# An antibody Fv against thymidylate kinase

The starting design is an antibody Fv that rests both variable domains on thymidylate kinase from Gammaproteobacteria, mainly against the C-terminal part of the enzyme. All structures and binding effects described here are computed, and none has been measured.

Target sequence: MNKPQNICLLGVDGSGKTALATAYLKRLNKTGEPAVHVWSRYRNYLSKPFLGVMRLTGHNRKEMIDGVKIGFHDFSENRFIAYSFLMFQWLDQVIDIVYRFRRRRGNIVCDRCVIDTLVDLCVDTGMDGYIFGRYGKSLITLMPKGTVYFIVNRNKSLVFNSRPDVRADKNYDRRIKLYSRAAKIFGLIFLDNDGSIEYSIEQIVKQVD

Starting design: VH: EVQLQQSGAELVKPGASVKLSCTASGFILLGYVSHWVKQRPEQGLEWIGRIRLGVGRTKYDPKFQGKATITADTSSNTAYLQLSSLTSEDTAVYYCARGNGMQYWGQGTTLTVSS VL: DIVLTQSQKFMSTSVGDRVSVTCKASQNIGRLVAWYQQKPGQSPKALIYSTWIRASGVPDRFTGSGSGTDFTLTISNVQSEDLAEYFCQQYFRPPYTFGGGTKLEIK

Backbone model:
């Protein structure tokens, strides 16, 4: 009888995380291991009122959709705003982790997790050292113990051919570097997803069994 | 700062059992995986097995199946290696290591099996 | 079992030199290779994991490269404190295995 084993698939858009998560979930169900697919997205529970206040005071732009993007002038001129935003995001992530991960039973196959949010916050704020320091470590400590984290890596040309919208992301190379930094700090496992999905699934199975 | 502290040297008789310990301190996301590694004098390194702390899943090298039992106490952040039916072939230094790629190592515990 | 072969059991070099320690896997292991340094009388110390990522506190003169079956640890500008035995290790699948080691001597 296998004890529940959680995994998180991380990485840039177009790396194949969702397809891989879906395929791995099917593998677990086929072997009779109960599993749930969890998709974690940047959440703005407590941050939403803060964003409204920033708009009213002229410190934010309307183009911020799935994450808060604060212009460089906002951060260079007002560190109080940056730290306040990160505080609300920290609280939002605590709520999300408790609600989605620690209260669930059985195997969890997570498509994105708090580490993807840390990368997004680094891109948005430029405060990489702070975010990967005690800020991020405190959040990751709240994740279910024994969770295995994979950075799903895929060749840049394959990503751009399959996802033209990702080709337009001017921060793509910066995100790749940030995931590499996260791998060093948090000890994440690189998973090369350049071949068949079955090969990638076997890599996951070999790491978690 | 991450530190792994192993239990002290052991001198035991053939046929006995021994339980070695390894306690981690500091922040360790990597420390949810604990490994045990054997090194005999003038010889290489042999992976014994691992345990995923929190979930308790174990995996062993077949050579150590039945010889080694790896357990853990998550609340004390401590992993254990129990070796049974000891012989002179079990005389070695035993290391604990933490992380998927064994990024952190303990100081080693010398086990001597002698009549 | 995945066998890791370090064909160079013994290497001798001088301070300031560049040396490469090789490791060949019996099958494709992607990039899940680590390198360890063990100085006489000490426990192993992680140098590199995931083929090229330096562990915390490891000098830039240590670099890793390779993929698939062929992996290399390169030490540029060798220092006297680099006297040690160097091991590669795969963590692609259990049982995790180590290379036989390469002893580096400094003239």
């Amino acid at each position: 009888m296998n004890k529940p084993q959680n995994i998180c698939l991380l990485g840039v858009d177009g790396s194949g995380k969702t397809a891989l998560a879906t395929a791995y979930l099917k593998r677990l169900n086929k072997t009779g291991e109960p599993a749930v697919h969890v998709w974690s997205r940047y959440r703005n529970y407590l941050s939403k009122p803060f964003l409204g206040v920033m708009r009213l005071t002229g410190h934010n732009r309307k183009e911020m959709i799935d994450g808060v993007k604060i212009g460089f002038h906002d951060f260079s001129e007002n560190r109080f705003i940056a730290y306040s935003f990160l505080m609300f995001q920290w609280l939002d992530q605590v709520i999300d982790i408790v609600y989605r991960f620690r209260r669930r039973r059985g195997n969890i196959v997570c498509d994105r997790c708090v580490i993807d949010t840390l990368v997004d916050l680094c891109v948005d704020t430029g405060m990489d050292g702070y975010i990967f320091g005690r800020y991020g470590k405190s959040l990751i400590t709240l994740m279910p113990k024994g969770t295995v984290y994979f950075i799903v890596n895929r060749n840049k040309s394959l990503v751009f051919n399959s996802r033209p919208d990702v080709r337009a992301d001017k921060n793509y190379d910066r995100r790749i570097k940030l995931y590499s930094r996260a791998a060093k700090i948090f000890g994440l496992i690189f998973l090369d997803n350049d071949g068949s999905i079955e090969y990638s699934i076997e890599q996951i199975v070999k790491q978690v069994d | 700062e991450v530190q792994l502290q192993q239990s002290g040297a052991e001198l035991v008789k053939p046929g006995a059992s021994v339980k070695l310990s390894c306690t981690a301190s500091g922040f360790i996301l990597l420390g949810y995986v604990s490994h045990w590694v054997k090194q005999r004098p003038e010889q290489g390194l042999e992976w014994i097995g691992r345990i995923r702390l929190g979930v308790g899943r174990t995996k062993y090298d077949p050579k150590f199946q039945g010889k080694a039992t790896i357990t853990a106490d998550t609340s004390s952040n401590t992993a254990y290696l129990q070796l049974s039916s000891l012989t002179s072939e079990d005389t070695a230094v035993y290391y604990c290591a933490r992380g998927n790629g064994m990024q952190y190592w303990g100081q080693g515990t010398t086990l001597t099996v002698s009549s | 079992d995945i066998v890791l072969t370090q064909s160079q059991k013994f290497m001798s070099t001088s301070v300031g030199d560049r040396v490469s320690v090789t490791c060949k896997a019996s099958q494709n292991i992607g990039r899940l290779v680590a390198w360890y340094q063990q100085k006489p009388g000490q426990s192993p110390k992680a140098l590199i994991y995931s083929t090229w990522i330096r562990a915390s506190g490891v000098p830039d003169r240590f670099t890793g490269s390779g993929s698939g079956t062929d992996f290399t640890l390169t030490i540029s500008n060798v220092q006297s404190e680099d006297l040690a035995e160097y091991f590669c290790q795969q963590y692609f699948r259990p049982p995790y295995t180590f290379g036989g080691g390469t002893k580096l001597e400094i003239k």

Binder residues carry the prefix H: (heavy chain) or L: (light chain), while target residues have none. Numbering is sequential along each chain.

In CDR-H1, H:Phe27 lies against Lys137, and H:Leu29 and H:Leu30 meet Phe186. Three CDR-H2 arginines hydrogen-bond to the backbone near the target's termini. The light chain gathers around Phe190, and CDR-L3 reaches Lys206 and Gln207 on the C-terminal helix. Each mutant is compared with its parent, the best design up to that point.

## The heavy-chain loops and the target's termini

H:Y32F/H:R52P/L:L32M gives a large predicted loss. In the parent, H:Tyr32 rests on Lys145 and Gly146, H:Arg52 touches Val148 and bonds to the Gln207 backbone, and L:Leu32 meets Ile189. Proline cannot donate that hydrogen bond and may distort CDR-H2, but the mutant has no reliable pose in which to check this.

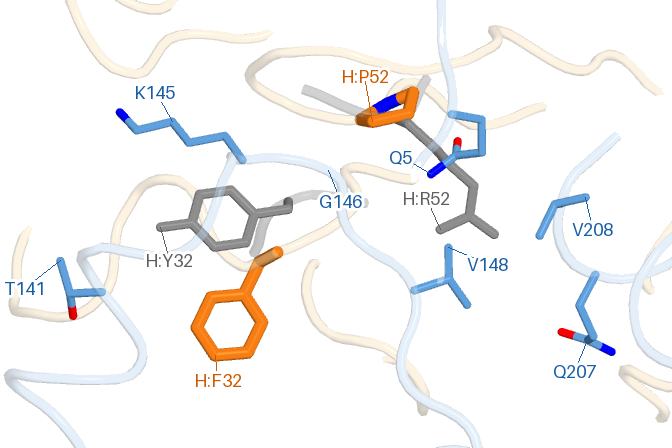
H:R52P/H:Y32F overlaid on the parent's pose near Lys145, Val148 and Gln207, with old side chains in gray, new ones in orange and target residues in blue. Each close-up shows one of several predicted models, with close polar atoms joined by dashes; the text follows the consensus of the predictions, so the two can differ.

Predicted affinity decreases sharply with H:R50Y/H:R57I. The parent's H:Arg50 bonds to the backbone of Gln207 and Asp209, while H:Arg57 bonds to that of Lys3 and touches Asn2 and Gln5. Arginine's long reach and multiple donors suit exposed carbonyls, and neither replacement offers both features. The mutant cannot be placed with confidence.

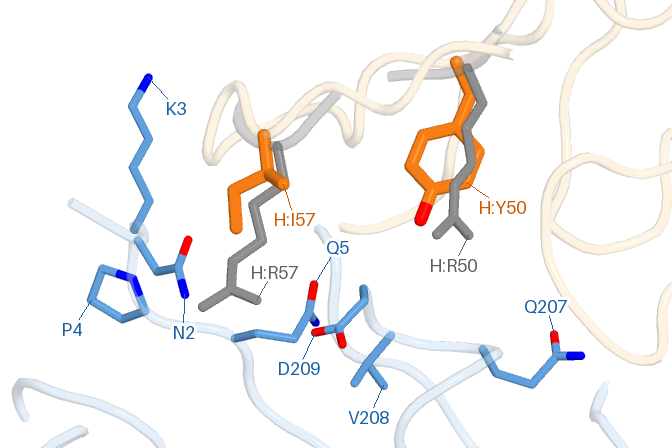
H:R57I/H:R50Y superimposed on the parent's pose, beside Lys3, Gln5, Gln207 and Asp209.

For H:R50H/L:I53Y, the predicted effect is strongly negative. Histidine is probably too short to reproduce the backbone bonds of H:Arg50, and tyrosine may crowd the site where L:Ile53 meets Lys184 and Phe190. No dependable complex emerges, so either substitution could be responsible.

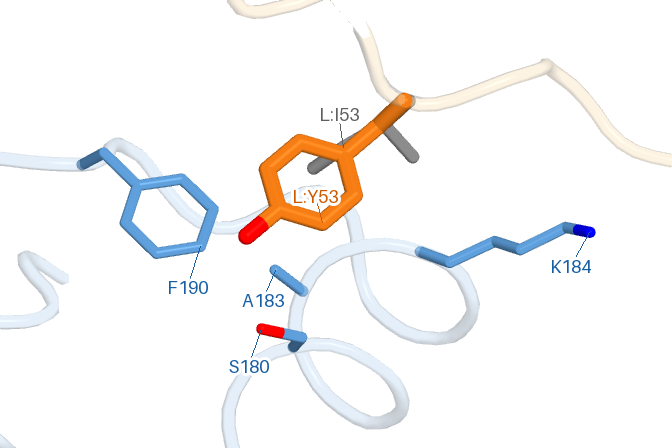
L:I53Y laid onto the parent's pose, with Ser180, Lys184 and Phe190.

H:R57L/H:K59Q/L:Y49F also brings a large predicted loss. It removes the H:Arg57 group that bonds to Lys3 and the hydroxyl through which framework residue L:Tyr49 bonds to the backbone of Ala183 and Lys184. H:Lys59 only grazes Asp209 in the parent. The missing hydrogen bonds are a plausible cause, although the mutant's contacts are uncertain.

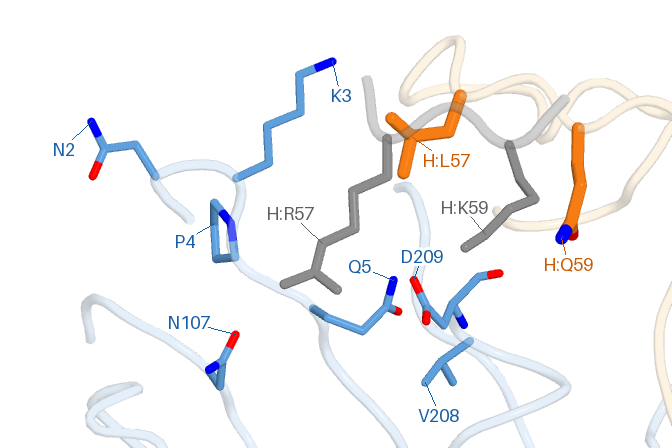
H:R57L/H:K59Q with Lys3, Gln5 and Asp209.

With H:F27W/H:R50N/H:V55E, predicted affinity decreases steeply. The ring against Lys137 grows, H:Arg50 gives way to a much shorter donor, and a negative charge appears where H:Val55 skirts Lys145 and the target's N-terminus. No trustworthy pose results. Tyrosine, histidine and asparagine at H:50 all accompany large predicted losses, which implicates the arginine without isolating it.

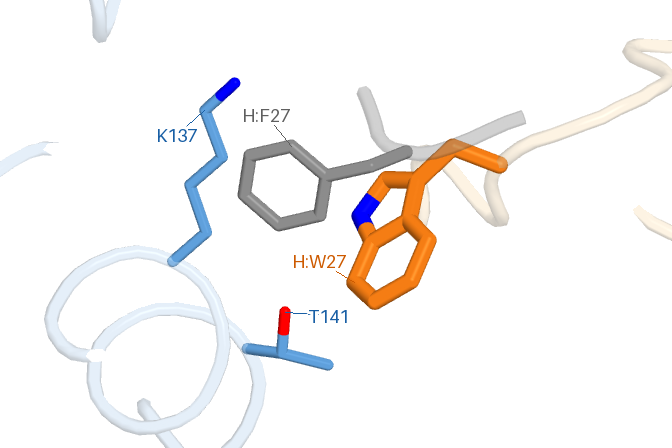
H:F27W overlaid on the parent's pose, next to Lys137 and Thr141.

## The surfaces around Phe186 and Phe190

The predicted effect of H:L30Y/L:F92L is strongly negative. Whereas H:Leu30 sits on Phe186 and Gly187, the tyrosine finds no lasting partner. L:Phe92 lies against Lys206 and bonds through its backbone to Gln207, but the leucine merely brushes Tyr199 and Lys206. The Fv shifts, gaining a bond from H:Tyr104 to the Lys184 backbone and a salt bridge from L:Arg31 to Asp194. These apparently fail to compensate, as H:Asn100 also loses its bond to Gly187, H:Tyr32 leaves Lys145 and L:Arg31 leaves Phe190.

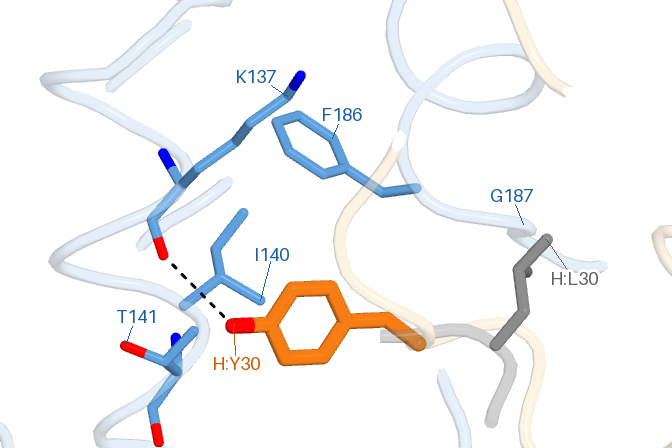
H:L30Y with Ile140, Phe186 and Gly187.

H:Y32P/H:R52F/L:R31Y leaves predicted affinity essentially unchanged. H:Pro32 touches Gly146 and Val148 instead of Lys145 and Gly146, and H:Phe52 exchanges the arginine's Val148 contact and Gln207 bond for packing against Val208. L:Tyr31 gives up a salt bridge to Asp192 but hydrogen-bonds to Asn153 and lies along Phe190, Leu191 and Asp192. H:Arg50 and H:Val55 gain bonds to Lys206 and Lys3, respectively. None of the replaced residues is therefore indispensable, though gains and losses may cancel. The starting design remains the parent.

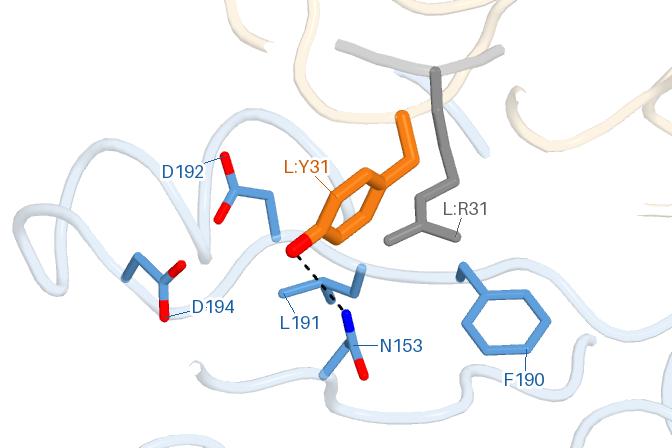
L:R31Y among Asn153, Phe190, Leu191 and Asp192.

## CDR-H2 and the packing sites of both chains

A large predicted loss follows H:V55L/H:R57S. Leucine enlarges a side chain that only skims the target, while serine probably cannot span the distance over which H:Arg57 reaches Asn2, Lys3 and Gln5. The lost arginine seems the likelier cause, but the mutant's placement is unresolved.

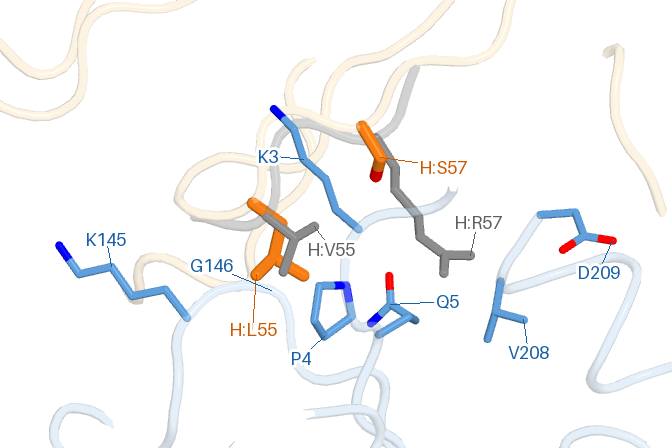
H:R57S/H:V55L superimposed on the parent's pose, near Lys3, Pro4, Gln5 and Lys145.

Predicted affinity decreases greatly for H:L29F/H:R57L/L:S50A. Phenylalanine may be too bulky where H:Leu29 fits against Ile140 and Phe186, and alanine trims L:Ser50 beside Phe190. Again there is no reliable pose. Isoleucine, leucine and serine at H:57 all accompany large predicted losses, consistent with a need for a long donor, although other substitutions are always present.

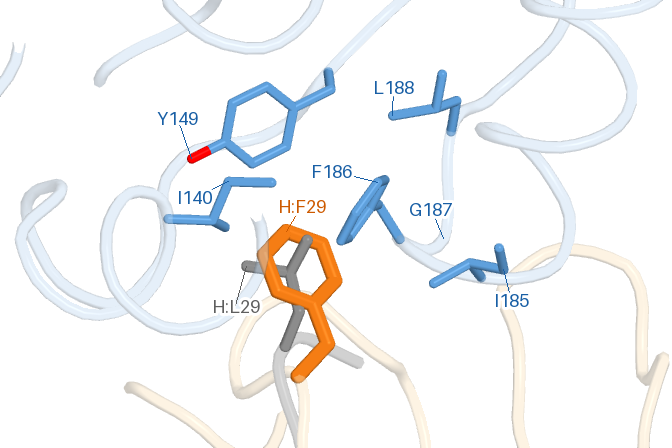
H:L29F with Ile140, Tyr149 and Phe186.

H:Y32F/L:S50A/L:F92L has a strongly negative predicted effect. It strips hydroxyls from residues that touch Lys145 and Phe190 and removes the ring beside Lys206, leaving no well-defined binding mode. Each substitution also occurs in an earlier mutant with a large predicted loss, so their shares cannot be separated. Keeping the CDR-H2 arginines is evidently not enough.

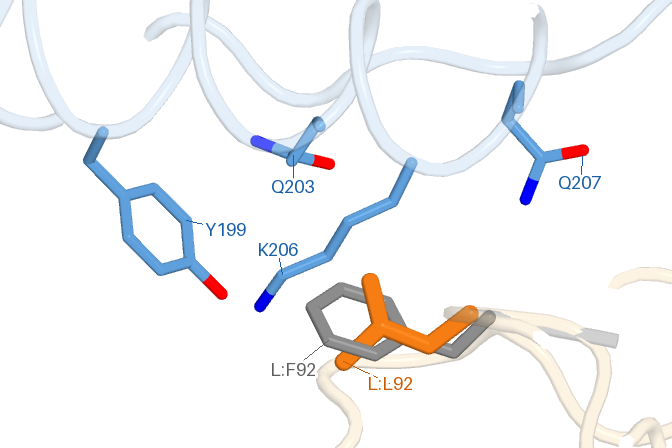
L:F92L laid onto the parent's pose, beside Tyr199, Lys206 and Gln207.

## CDR-L1, CDR-L3 and the C-terminal helix

L:R31Y/L:R54Q yields a predicted gain. L:Tyr31 again trades the Asp192 salt bridge for a hydrogen bond to Asn153, while packing against Asn153, Phe190 and Asp192. Nearby, L:Phe92 gains contact with Tyr199. Position L:54 hardly reaches Lys184 as either arginine or glutamine, so the tyrosine is the likelier contributor, though it is not tested alone. A ring anchored by its hydroxyl may be worth more here than a salt bridge competing with water. This mutant becomes the parent.

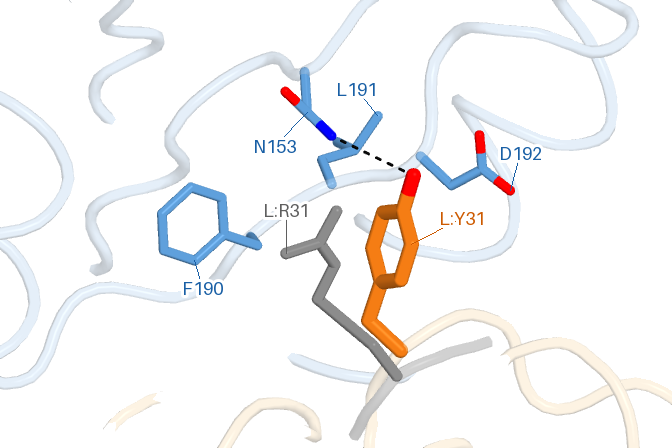
L:R31Y with Asn153, Phe190, Leu191 and Asp192.

On that background, predicted affinity increases with L:Y49L/L:F92Y/L:R93D. L:Tyr92 keeps the phenylalanine's contact with Tyr199, also lies against Lys206, and hydrogen-bonds to Glu202. At L:93, an arginine resting against the like-charged Lys206 becomes an aspartate that forms a salt bridge with it. L:Leu49 loses the backbone bonds to Ala183 and Lys184 and has no persistent contact, and H:Arg50 loses its bond to Asp209. A better polar match along the helix plausibly outweighs these costs. All three substitutions pass into the new parent.

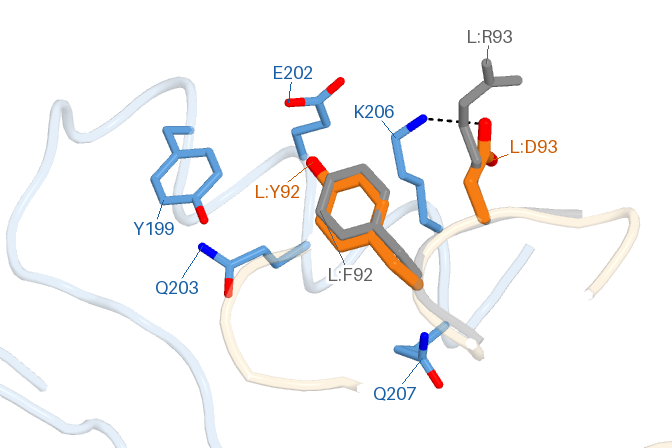
L:F92Y/L:R93D beside Tyr199, Glu202 and Lys206.

## CDR-L2 and the tip of CDR-H2

The predicted effect of H:L53I/L:I53P/L:A55V is negative. L:Ile53 spans Ser180, Lys184 and Phe190 in the parent, whereas proline retains only Phe190. The other substituted positions stay marginal, H:53 near Gly146 and L:55 near Lys184. Reduced packing at L:53 is the simplest explanation, despite added contacts of H:Val55 with Lys3 and L:Ser50 with Phe190. The parent is kept.

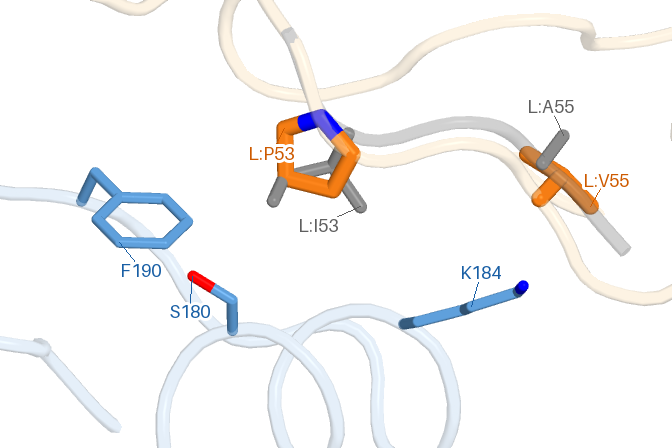
L:I53P/L:A55V with Ser180, Lys184 and Phe190.

H:V55W/L:I53P results in a predicted loss. Tryptophan settles against Lys3 and Pro4, which valine only brushes, but L:Pro53 again gives up Ser180 and Lys184. Elsewhere, H:Gln103 bonds to the Lys184 backbone and CDR-L1 engages Tyr199, while H:Phe27, H:Arg52 and H:Arg57 lose Phe186, Val148 and Gln5, respectively. The recurring proline is the natural suspect, though the tryptophan may contribute. Neither substitution is retained.

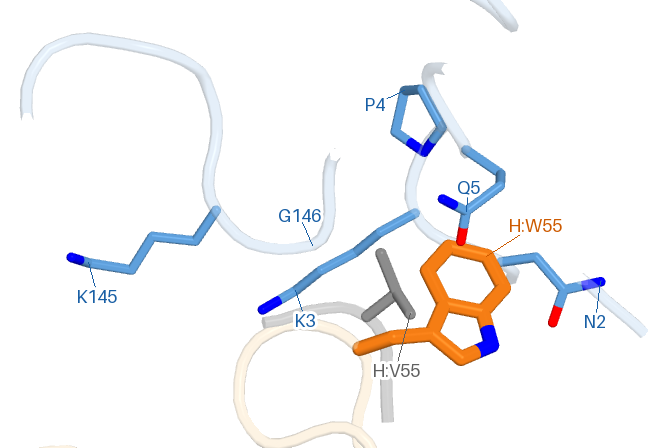
H:V55W near Lys3, Pro4, Gln5 and Lys145.

## The interface as a whole

The best design overall carries L:R31Y/L:Y49L/L:R54Q/L:F92Y/L:R93D and an unchanged heavy chain. It shows a predicted gain over the start, and its interface is modelled with confidence.

Final design: VH: EVQLQQSGAELVKPGASVKLSCTASGFILLGYVSHWVKQRPEQGLEWIGRIRLGVGRTKYDPKFQGKATITADTSSNTAYLQLSSLTSEDTAVYYCARGNGMQYWGQGTTLTVSS VL: DIVLTQSQKFMSTSVGDRVSVTCKASQNIGYLVAWYQQKPGQSPKALILSTWIQASGVPDRFTGSGSGTDFTLTISNVQSEDLAEYFCQQYYDPPYTFGGGTKLEIK

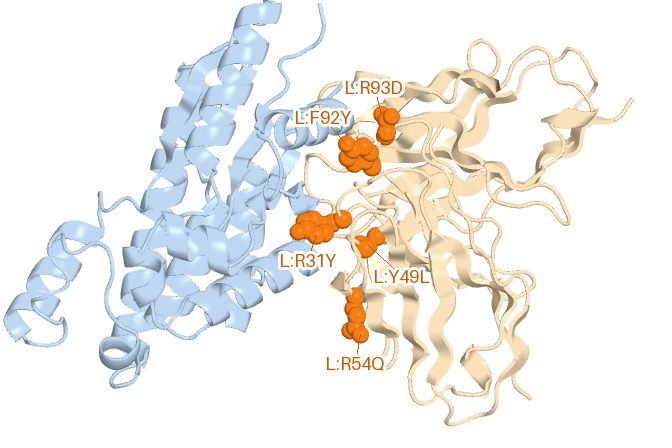
The final complex, with the target in pale blue, the binder in pale orange and side chains that differ from the start as orange spheres.

Because substitutions are always made in groups, preferences at single positions remain inferences. In the light chain, the predictions favor tyrosines that both pack and hydrogen-bond: L:Tyr31 at Asn153 and Phe190, and L:Tyr92 at Tyr199 and Glu202. They also favor an acidic residue at L:93 opposite Lys206 and a branched aliphatic residue at L:53. The hydrogen bonds of L:Tyr49 appear dispensable in this setting.

In the heavy chain, the predictions favor keeping hydrophobic H:Phe27 and H:Leu29 around Phe186, along with the donors that reach the target's backbone: H:Arg57 to Lys3, H:Asn100 to Gly187 and, less strictly, H:Arg52 to Gln207. H:Arg50 is also best retained, although the final contacts do not explain why. The substitutions to avoid are shorter side chains at H:57, tyrosine at H:30, leucine at L:92, and proline or tyrosine at L:53.